The target was the reticulon 4 receptor: TLPGWRVPAVGRTCPLARGASCPGACVCYSEPKITISCQQQGLTAIPTEIPIQSQRIFLHNNRITLVRATSFTSCRNMTILWIHSNNISLIEPGAFYGLTKLEELDLSDNTNLKSINPVTFRGLVHLHTLHLDRCGLLELSTGLFRGLFSLQYLYLQDNNLQILLVHRRAFHDLGKVMTLYLFNNNLTVLTGDTMAPLVSLQYLRLNGKKKKKKCKKCSEKNV

The starting binder was a nanobody, numbered sequentially along its chain: QVQLQESGGGLVMTGGSLRLSCAVSGRTFGISAAAWFRQAPGKEREFVSGMDWDNGRTYSADSVKDRFTISRDKTKNTVYLQMNSLKPEDTAVYYCAAGPHGRHLYEGHLSAVDYWGQGTQVTVSS

This is the structural model for those sequences.
């Protein structure tokens, strides 16, 4: 039986489309969105039989260590993926390929992740929210956020980012980002060139010791 | 299916208090958090305060955390917002919201909301 989250008040199981059964450790429901709720189940791997009509997949607070390139290959309708608070140390290239409807991706609190292949987020043209806080990240390469033209919220706080490893073009395509959190890293300043693409920026937090200062036209010192 | 009905809004003087209520009805599986948002004229809807359904833990925006308290009456399936020390900048339509597990709800992401109430006007005069 599905743990914890199942509310059988009407005797309904979650109706899923043909060819897509609910993974045994998960609770699935269709209203208001087709949702596969697998959080807090002690999972060590992403379930292999995720319904193709899934719109939201909740895998947070498990012990997952690896996101394979094949983990979400059939999930073309997915708009929200929460997989935070796991033990992920590797995301295989192509793991999110073809997820063109994805709007929100939360990979935060995977403290042993440390690096992300630059092509990992390629093609996520509708992604508006990306959480990468508490992932042990050391660097931001130029390609990591390439093509994320819809991104509005980028959370990178509580990593190990260093000034010399945040490439000057790391934010090049992020013209719609309104919120950028970078506090609690090894950053004290970012250059104007690095920040210049962020033309919609309204909320910036850079310094780990100070609470944010909201700033429409932020300098490298003032956040 | 799920319905959120707010009440308790109105006109109040600066420094005054109001208590908003949000009655939750219908089938609530898949809801693990509730929150209050507000929208002032010409502004984006913003998070005010939220509560985890299961463990009762609360979260509030910095601008209100010392003045507003979210709570819940489990027997009435009702969520409350006690608003104290009201200021003119608190003037807004206040919306009850509910959704799945609440981290993204408390970060103010509107996409994390499955159900909205109709809204109740709060006006704080000087």
């Amino acid at each position: 039986t599905l743990p914890g989250w199942r509310v059988p008040a009407v005797g309904r199981t979650c109706p899923l489309a043909r060819g897509a059964s609910c993974p045994g450790a998960c609770v699935c429901y269709s209203e208001p969105k087709i949702t596969i709720s697998c959080q807090q189940q002690g999972l060590t791997a992403i379930p292999t039989e995720i319904p193709i009509q899934s719109q939201r997949i909740f895998l947070h607070n498990n012990r997952i260590t690896l996101v394979r390139a094949t983990s979400f290959t059939s999930c073309r309708n997915m708009t929200i993926l929460w997989i935070h608070s796991n033990n992920i140390s590797l995301i295989e290239p192509g793991a999110f390929y073809g997820l063109t409807k994805l709007e929100e991706l939360d990979l935060s609190d995977n403290t042993n992740l440390k690096s992300i292949n630059p092509v990992t987020f390629r093609g996520l043209v509708h992604l508006h929210t990306l959480h990468l806080d508490r992932c042990g990240l050391l660097e931001l390469s130029t390609g990591l956020f390439r093509g994320l033209f819809s991104l509005q919220y980028l959370y990178l706080q509580d990593n190990n980012l260093q000034i010399l490893l945040v490439h000057r073009r790391a934010f090049h395509d992020l013209g719609k980002v309104m919120t950028l959190y970078l506090f609690n890293n090894n950053l004290t300043v970012l250059t104007g060139d690095t920040m210049a693409p962020l033309v919609s920026l309204q909320y910036l937090r850079l310094n780990g010791k100070k609470k944010k200062k909201k700033c429409k036209k932020c300098s490298e010192k003032n956040v | 299916q799920v319905q959120l009905q707010e009440s308790g809004g109105g006109l109040v003087m600066t420094g005054g208090s109001l208590r908003l209520s949000c009655a939750v009805s219908g089938r609530t599986f898949g809801i693990s958090a509730a929150a209050w948002f507000r929208q002032a004229p010409g502004k984006e809807r913003e998070f005010v305060s939220g509560m985890d359904w299961d463990n009762g833990r609360t979260y509030s925006a910095d601008s209100v955390k010392d003045r507003f308290t979210i709570s819940r009456d489990k027997t009435k399936n009702t969520v409350y917002l006690q608003m104290n020390s009201l200021k003119p900048e608190d003037t807004a339509v206040y919306y009850c919201a509910a959704g799945p597990h609440g981290r993204h709800l408390y970060e103010g992401h509107l996409s994390a909301v499955d159900y909205w109430g109709q809204g109740t006007q709060v006006t704080v005069s000087s």

All structures and binding effects described here were predicted, not measured.

The first variant carried Asp54Ser in the binder's CDR2, where the aspartate had made no lasting contact with the target. Computationally, it bound comparably to the starting design. Ser54 formed a backbone hydrogen bond with the target's Gln40, and the binder's Phe29 picked up a contact with the target's Val27. These additions apparently counted for little, and the starting design remained the baseline, the best design so far and the one on which the next variant was built.

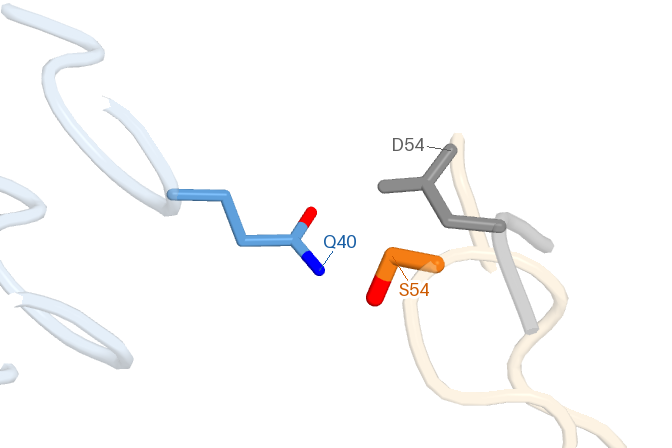
Asp54Ser near the target's Gln40, with the old binder laid onto the new pose, the old side chain in gray, the new one in orange and the target residue in blue. These views use one predicted model apiece and draw its polar contacts as dashes; the text follows the consensus of the predictions, so the two can differ.

Phe29Glu changed a CDR1 residue whose ring rested against the target's Tyr29. Next to the baseline, this variant was predicted to bind far worse. It could not be placed on the target with confidence. Glutamate is costly to take out of water and lacks a flat, nonpolar face, so it was probably a poor partner for the tyrosine ring.

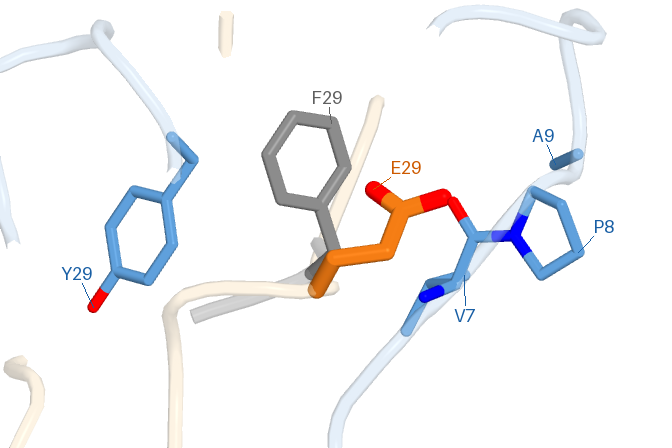
Phe29Glu laid onto the earlier design's pose, with the target's Val7, Pro8, Ala9 and Tyr29.

In CDR3, Asp114Glu lengthened a side chain that lay against the target's Pro32 and formed a salt bridge with its Arg56. The predicted binding outlook was strongly negative, and no reliable complex emerged. Because the substitution kept the negative charge, the result suggested that reach mattered too: an extra methylene may have put the carboxylate out of register with the arginine.

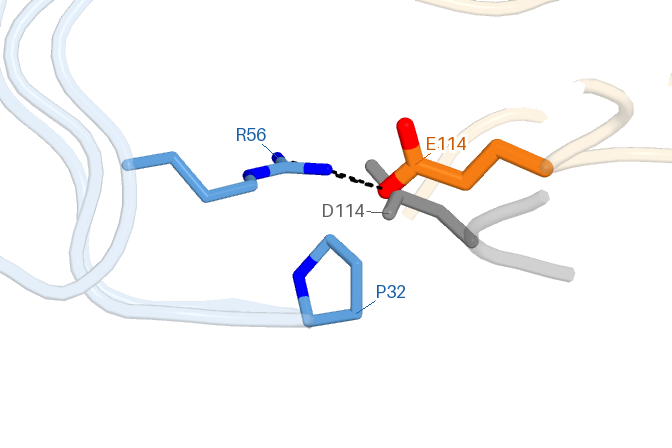
Asp114Glu beside the target's Pro32 and Arg56.

Phe29Asp replaced the binder ring that met the target's Tyr29 with a short acidic side chain. The modelled grip on the target loosened sharply, leaving the binding mode uncertain. Both acids had now fared badly here, which pointed to lost packing or an unwelcome charge more than to the length of the acid.

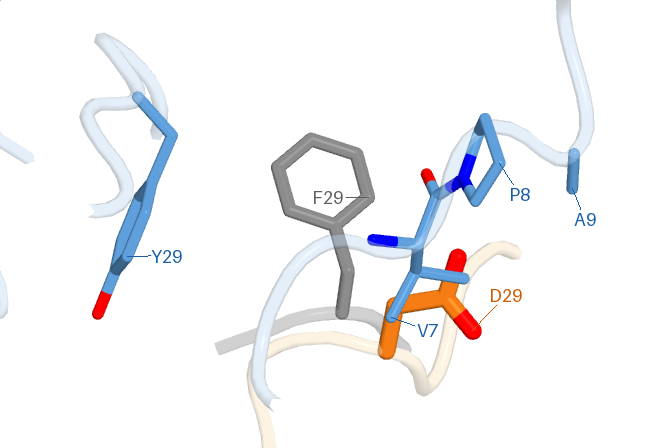
Phe29Asp superimposed on the earlier design's pose, near the target's Val7, Pro8, Ala9 and Tyr29.

Pro100Arg altered a CDR3 residue that nestled against the target's Phe58 and Trp82. Predicted affinity fell far below the baseline's, and the variant had no well-defined position on the target. Proline offers aromatic side chains a compact, nonpolar ring and also restricts the shape of its loop. A long, charged arginine likely gave up both advantages.

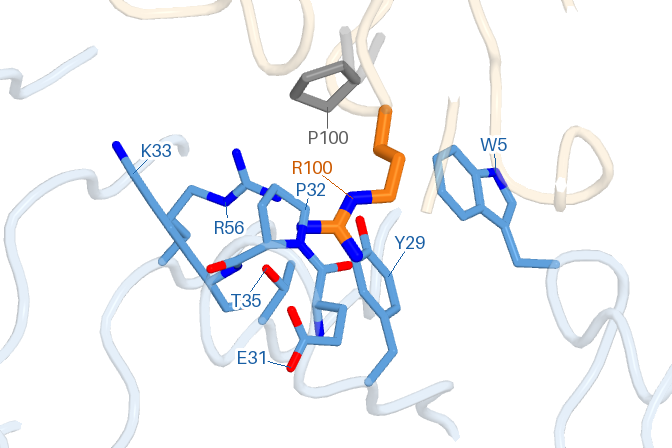
Pro100Arg laid onto the earlier design's pose, among target residues including Tyr29, Glu31, Pro32 and Arg56.

Asp114Tyr put an aromatic ring in place of the binder aspartate that contacted the target's Pro32 and Arg56. Relative to the baseline, computed binding deteriorated greatly. There was no trustworthy structure to inspect, but a neutral tyrosine could not have kept the salt bridge, and its bulk may have been hard to accommodate.

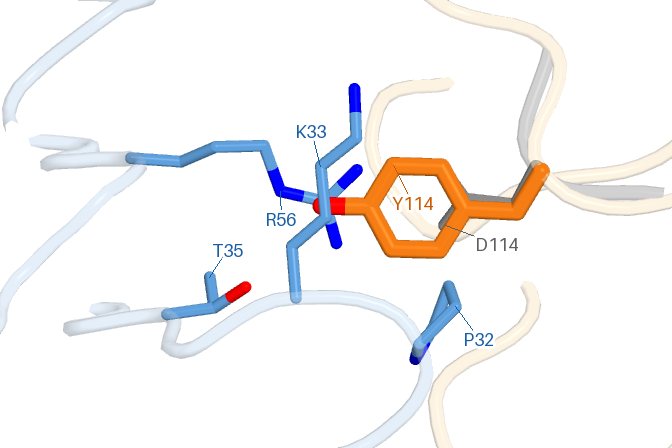
Asp114Tyr overlaid on the earlier design's pose, with the target's Pro32, Lys33, Thr35 and Arg56.

One position along CDR3, Tyr115Asn exchanged a ring that leaned on the target's Pro32 for a small amide. Computationally, this binder compared very unfavorably with the baseline, and its placement was unresolved. In this version of the interface, the tyrosine's contact with the proline may have helped hold the end of the loop in place.

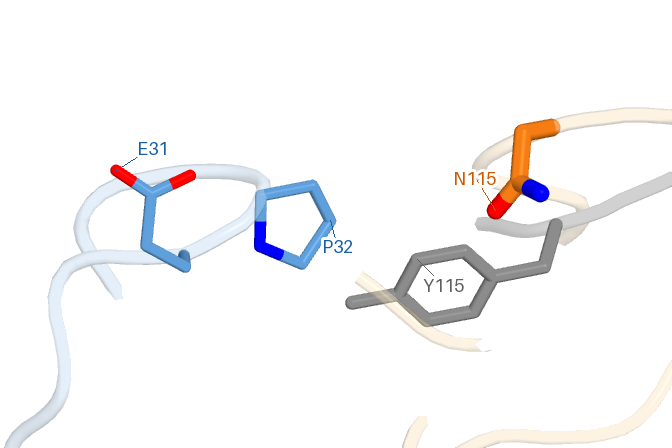
Tyr115Asn laid onto the earlier design's pose, beside the target's Glu31 and Pro32.

Gly30Val added a branched side chain to a CDR1 residue that only grazed the target's Tyr29. The variant was predicted to bind worse than the baseline, which was still the starting design. No dependable pose was available to explain why. Valine may have crowded its neighbors or disfavored a backbone shape that glycine adopts easily.

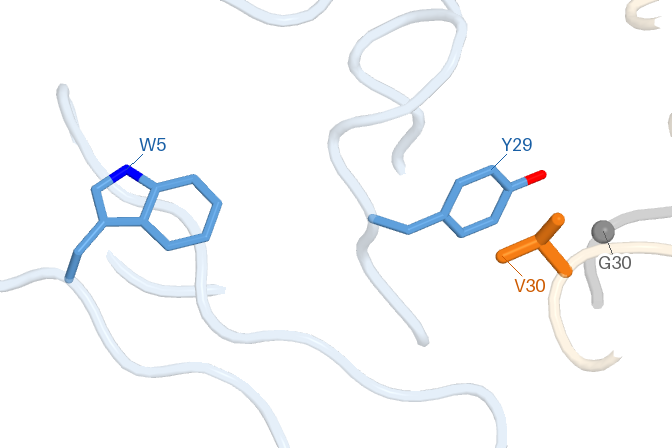
Gly30Val with the target's Trp5 and Tyr29.

Also in CDR1, Ser32Asn changed a residue with no consistent partner on the target. Here the computed outlook was positive. Asn32 had no consistent partner either, although the binder's Phe29 gained packing against the target's Val27. That contact had also appeared with Asp54Ser to no benefit, so the contacts alone did not explain the gain. This variant became the baseline.

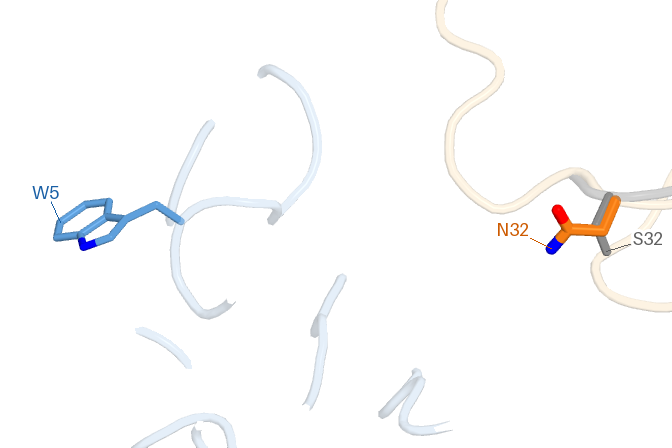
Ser32Asn shown with the target's Trp5.

His101Gly removed a CDR3 side chain that sat against the target's His60 and Trp82. The predicted grip tightened. Gly101 only brushed Trp82, the binder's Thr28 gained a hydrogen bond to the backbone of the target's Gly4, and the binder's Arg103 lost its salt bridge to the target's Asp106. A smaller, more flexible residue perhaps let the loops settle more comfortably, outweighing the lost contacts. His101Gly joined Ser32Asn in the baseline.

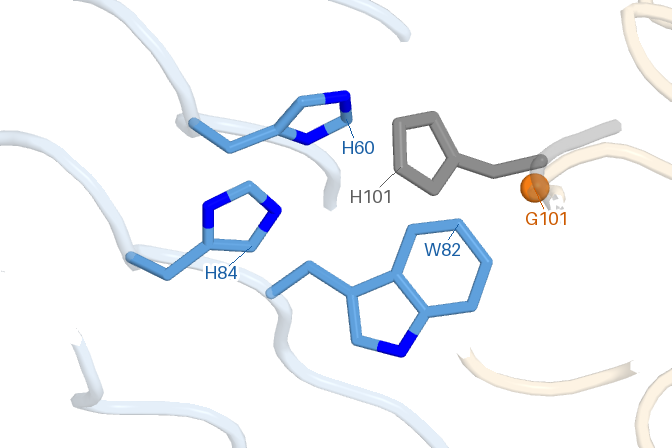
His101Gly near the target's His60, Trp82 and His84.

Phe29Tyr added a hydroxyl to the CDR1 ring, which in this baseline lay against the target's Pro8 and Cys14. Predicted affinity roughly matched the baseline's. The new tyrosine kept those contacts and also reached the target's Tyr29. Set beside the acidic substitutions, this suggested that the ring was the useful part and the hydroxyl merely tolerated. The baseline kept phenylalanine.

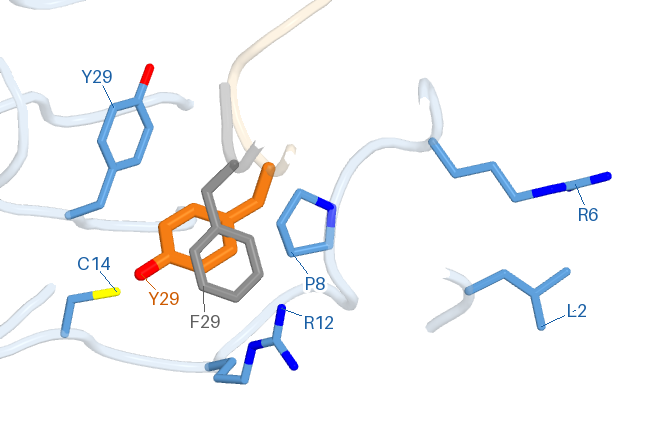
Phe29Tyr among target residues including Pro8, Cys14 and Tyr29.

Tyr115Ser shrank the binder side chain that rested on the target's Pro32. Relative to the baseline, modelled binding deteriorated. Ser115 made no sustained contact, and the binder's Ala34 came away from the target's Trp5. A new hydrogen bond from the binder's Ser111 to the target's Glu104 apparently did not make up for the lost packing, and the substitution was dropped.

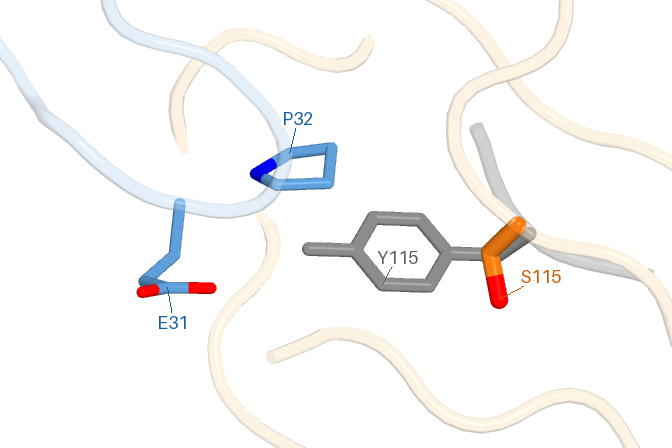
Tyr115Ser beside the target's Glu31 and Pro32.

Gly102Leu + Tyr115Asn changed two CDR3 positions at once. The glycine had no steady hold on the target, while the tyrosine lay against the target's Pro32. Computationally, this binder bound more favorably than the baseline. Neither new residue made a lasting contact, but the binder shifted: its Gln1 met the target's Glu31, and its Arg27 settled against the target's Tyr29 and hydrogen-bonded to the Glu31 backbone. In exchange, the binder's Thr28 lost its bond to the target's Gly4, and the binder's Glu107 stopped packing against the target's His131.

Tyr115Asn alone had been very damaging in the starting design, so the new pose may have depended less on the tyrosine. Since the baseline had also changed and Gly102Leu was never tried alone, neither substitution could take the credit. Both were carried forward.

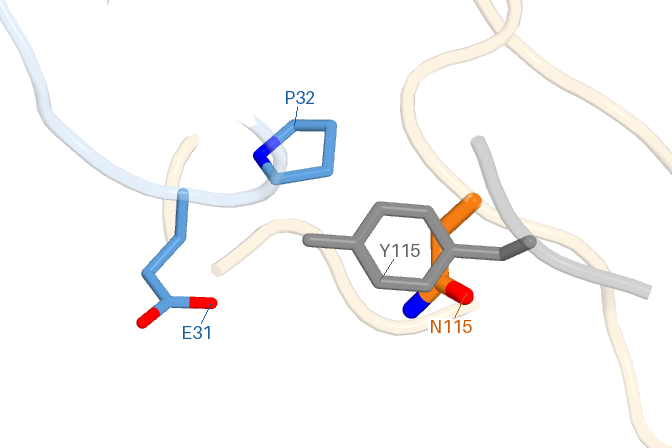
Tyr115Asn, from the Gly102Leu + Tyr115Asn variant, with the target's Glu31 and Pro32.

Phe29Leu + Ile31Thr altered CDR1, where Phe29 now contacted the target's Val27 and Tyr29, and Ile31 engaged the target's Trp5 through packing and a backbone hydrogen bond. Next to the baseline, this variant was expected to bind worse. Leu29 kept only the Val27 contact, and Thr31 had no stable partner. The pose moved, bringing the binder's Asp114 to the target's Tyr29, while the binder's Arg27 lost its packing there and its bond to the target's Glu31. Reduced nonpolar surface was a plausible cause, though the two effects could not be separated. Neither substitution was kept.

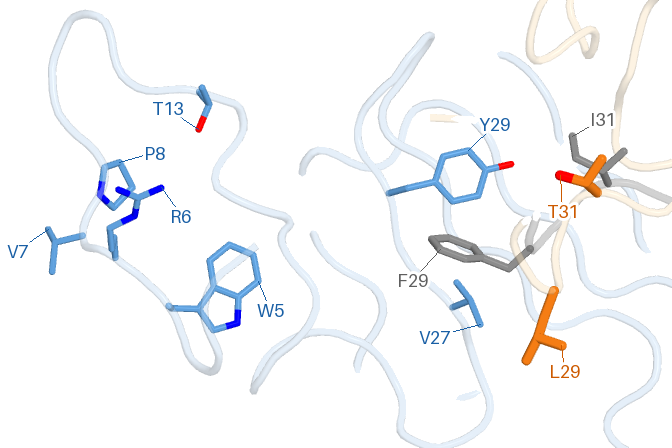
Phe29Leu + Ile31Thr among target residues including Trp5, Val27 and Tyr29.

Asp114Trp replaced the CDR3 aspartate, still touching the target's Pro32 and paired with its Arg56, with a large indole ring. Predicted affinity dropped steeply from the baseline, and no convincing complex was found. Together with the glutamate and tyrosine results, this implied that the site called for both a negative charge and a short side chain.

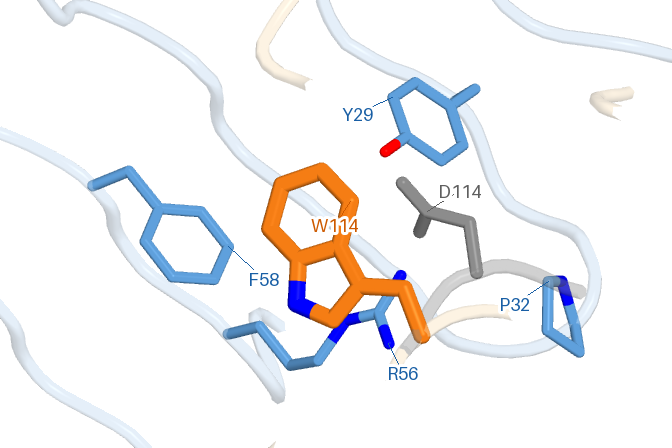
Asp114Trp with the target's Tyr29, Pro32, Arg56 and Phe58.

Arg27Ser shortened a CDR1 arginine that lay along the target's Tyr29 and hydrogen-bonded to both that residue and the Glu31 backbone, while sitting near the like charge of the target's Arg56. Relative to the baseline, computed binding deteriorated severely. Ser27 made only a glancing contact with the target's Arg6. As the binder shifted, its Gln1 left Glu31 and its Phe29 traded the target's Tyr29 for Ser37. Its Arg103 regained the salt bridge to the target's Asp106, and its Ala112 reached the target's Phe58. The long arginine's contacts were seemingly worth much more than these gains or any relief from repulsion, and the baseline stood.

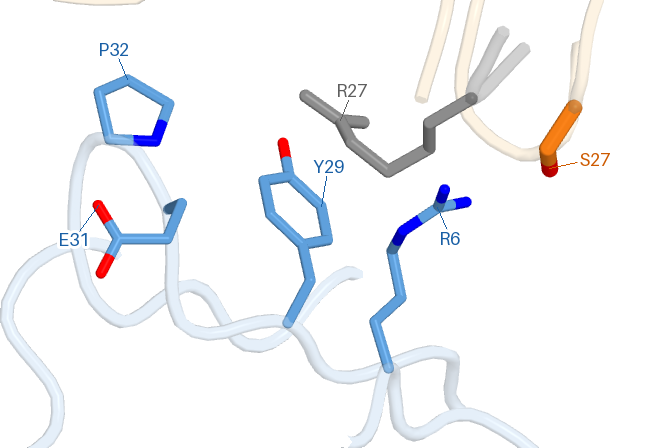
Arg27Ser near the target's Arg6, Tyr29, Glu31 and Pro32.

The best design carried Ser32Asn + His101Gly + Gly102Leu + Tyr115Asn and was predicted to bind far better than the start, with a confidently modelled interface: QVQLQESGGGLVMTGGSLRLSCAVSGRTFGINAAAWFRQAPGKEREFVSGMDWDNGRTYSADSVKDRFTISRDKTKNTVYLQMNSLKPEDTAVYYCAAGPGLRHLYEGHLSAVDNWGQGTQVTVSS

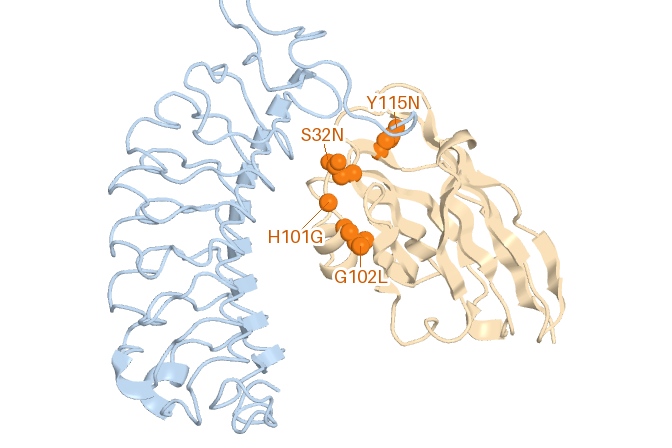
The whole final complex, with the target in pale blue, the binder in pale orange and the side chains that differ from the start as orange spheres.

Against this target, the predictions favored a binder anchored through both CDR1 and CDR3. In CDR1, that meant a long, hydrogen-bonding arginine at 27 and an aromatic ring at 29, both against the target's Tyr29. Nonpolar Ile31 gathered with the binder's Val24, Ala34, Trp53 and Val79 around the target's Trp5, and in the final model Asn32 hydrogen-bonded to the target's Gln39 and Gln40.

In CDR3, they favored a compact proline at 100 against the target's Phe58 and Trp82, glycine over histidine at 101, and a short aspartate at 114 facing the target's Arg56. The binder's Arg103, His104, Glu107 and His109 made polar contacts with the target's Asp133, Asp106, His131 and Tyr155, respectively, though no variant tested them.

The changes to avoid, as modelled, were serine at 27, acids at 29, valine at 30, arginine at 100, larger side chains at 114, and the pairing of leucine at 29 with threonine at 31. Giving up the ring at 115 was favored only alongside Leu102, in a binder already carrying Asn32 and Gly101.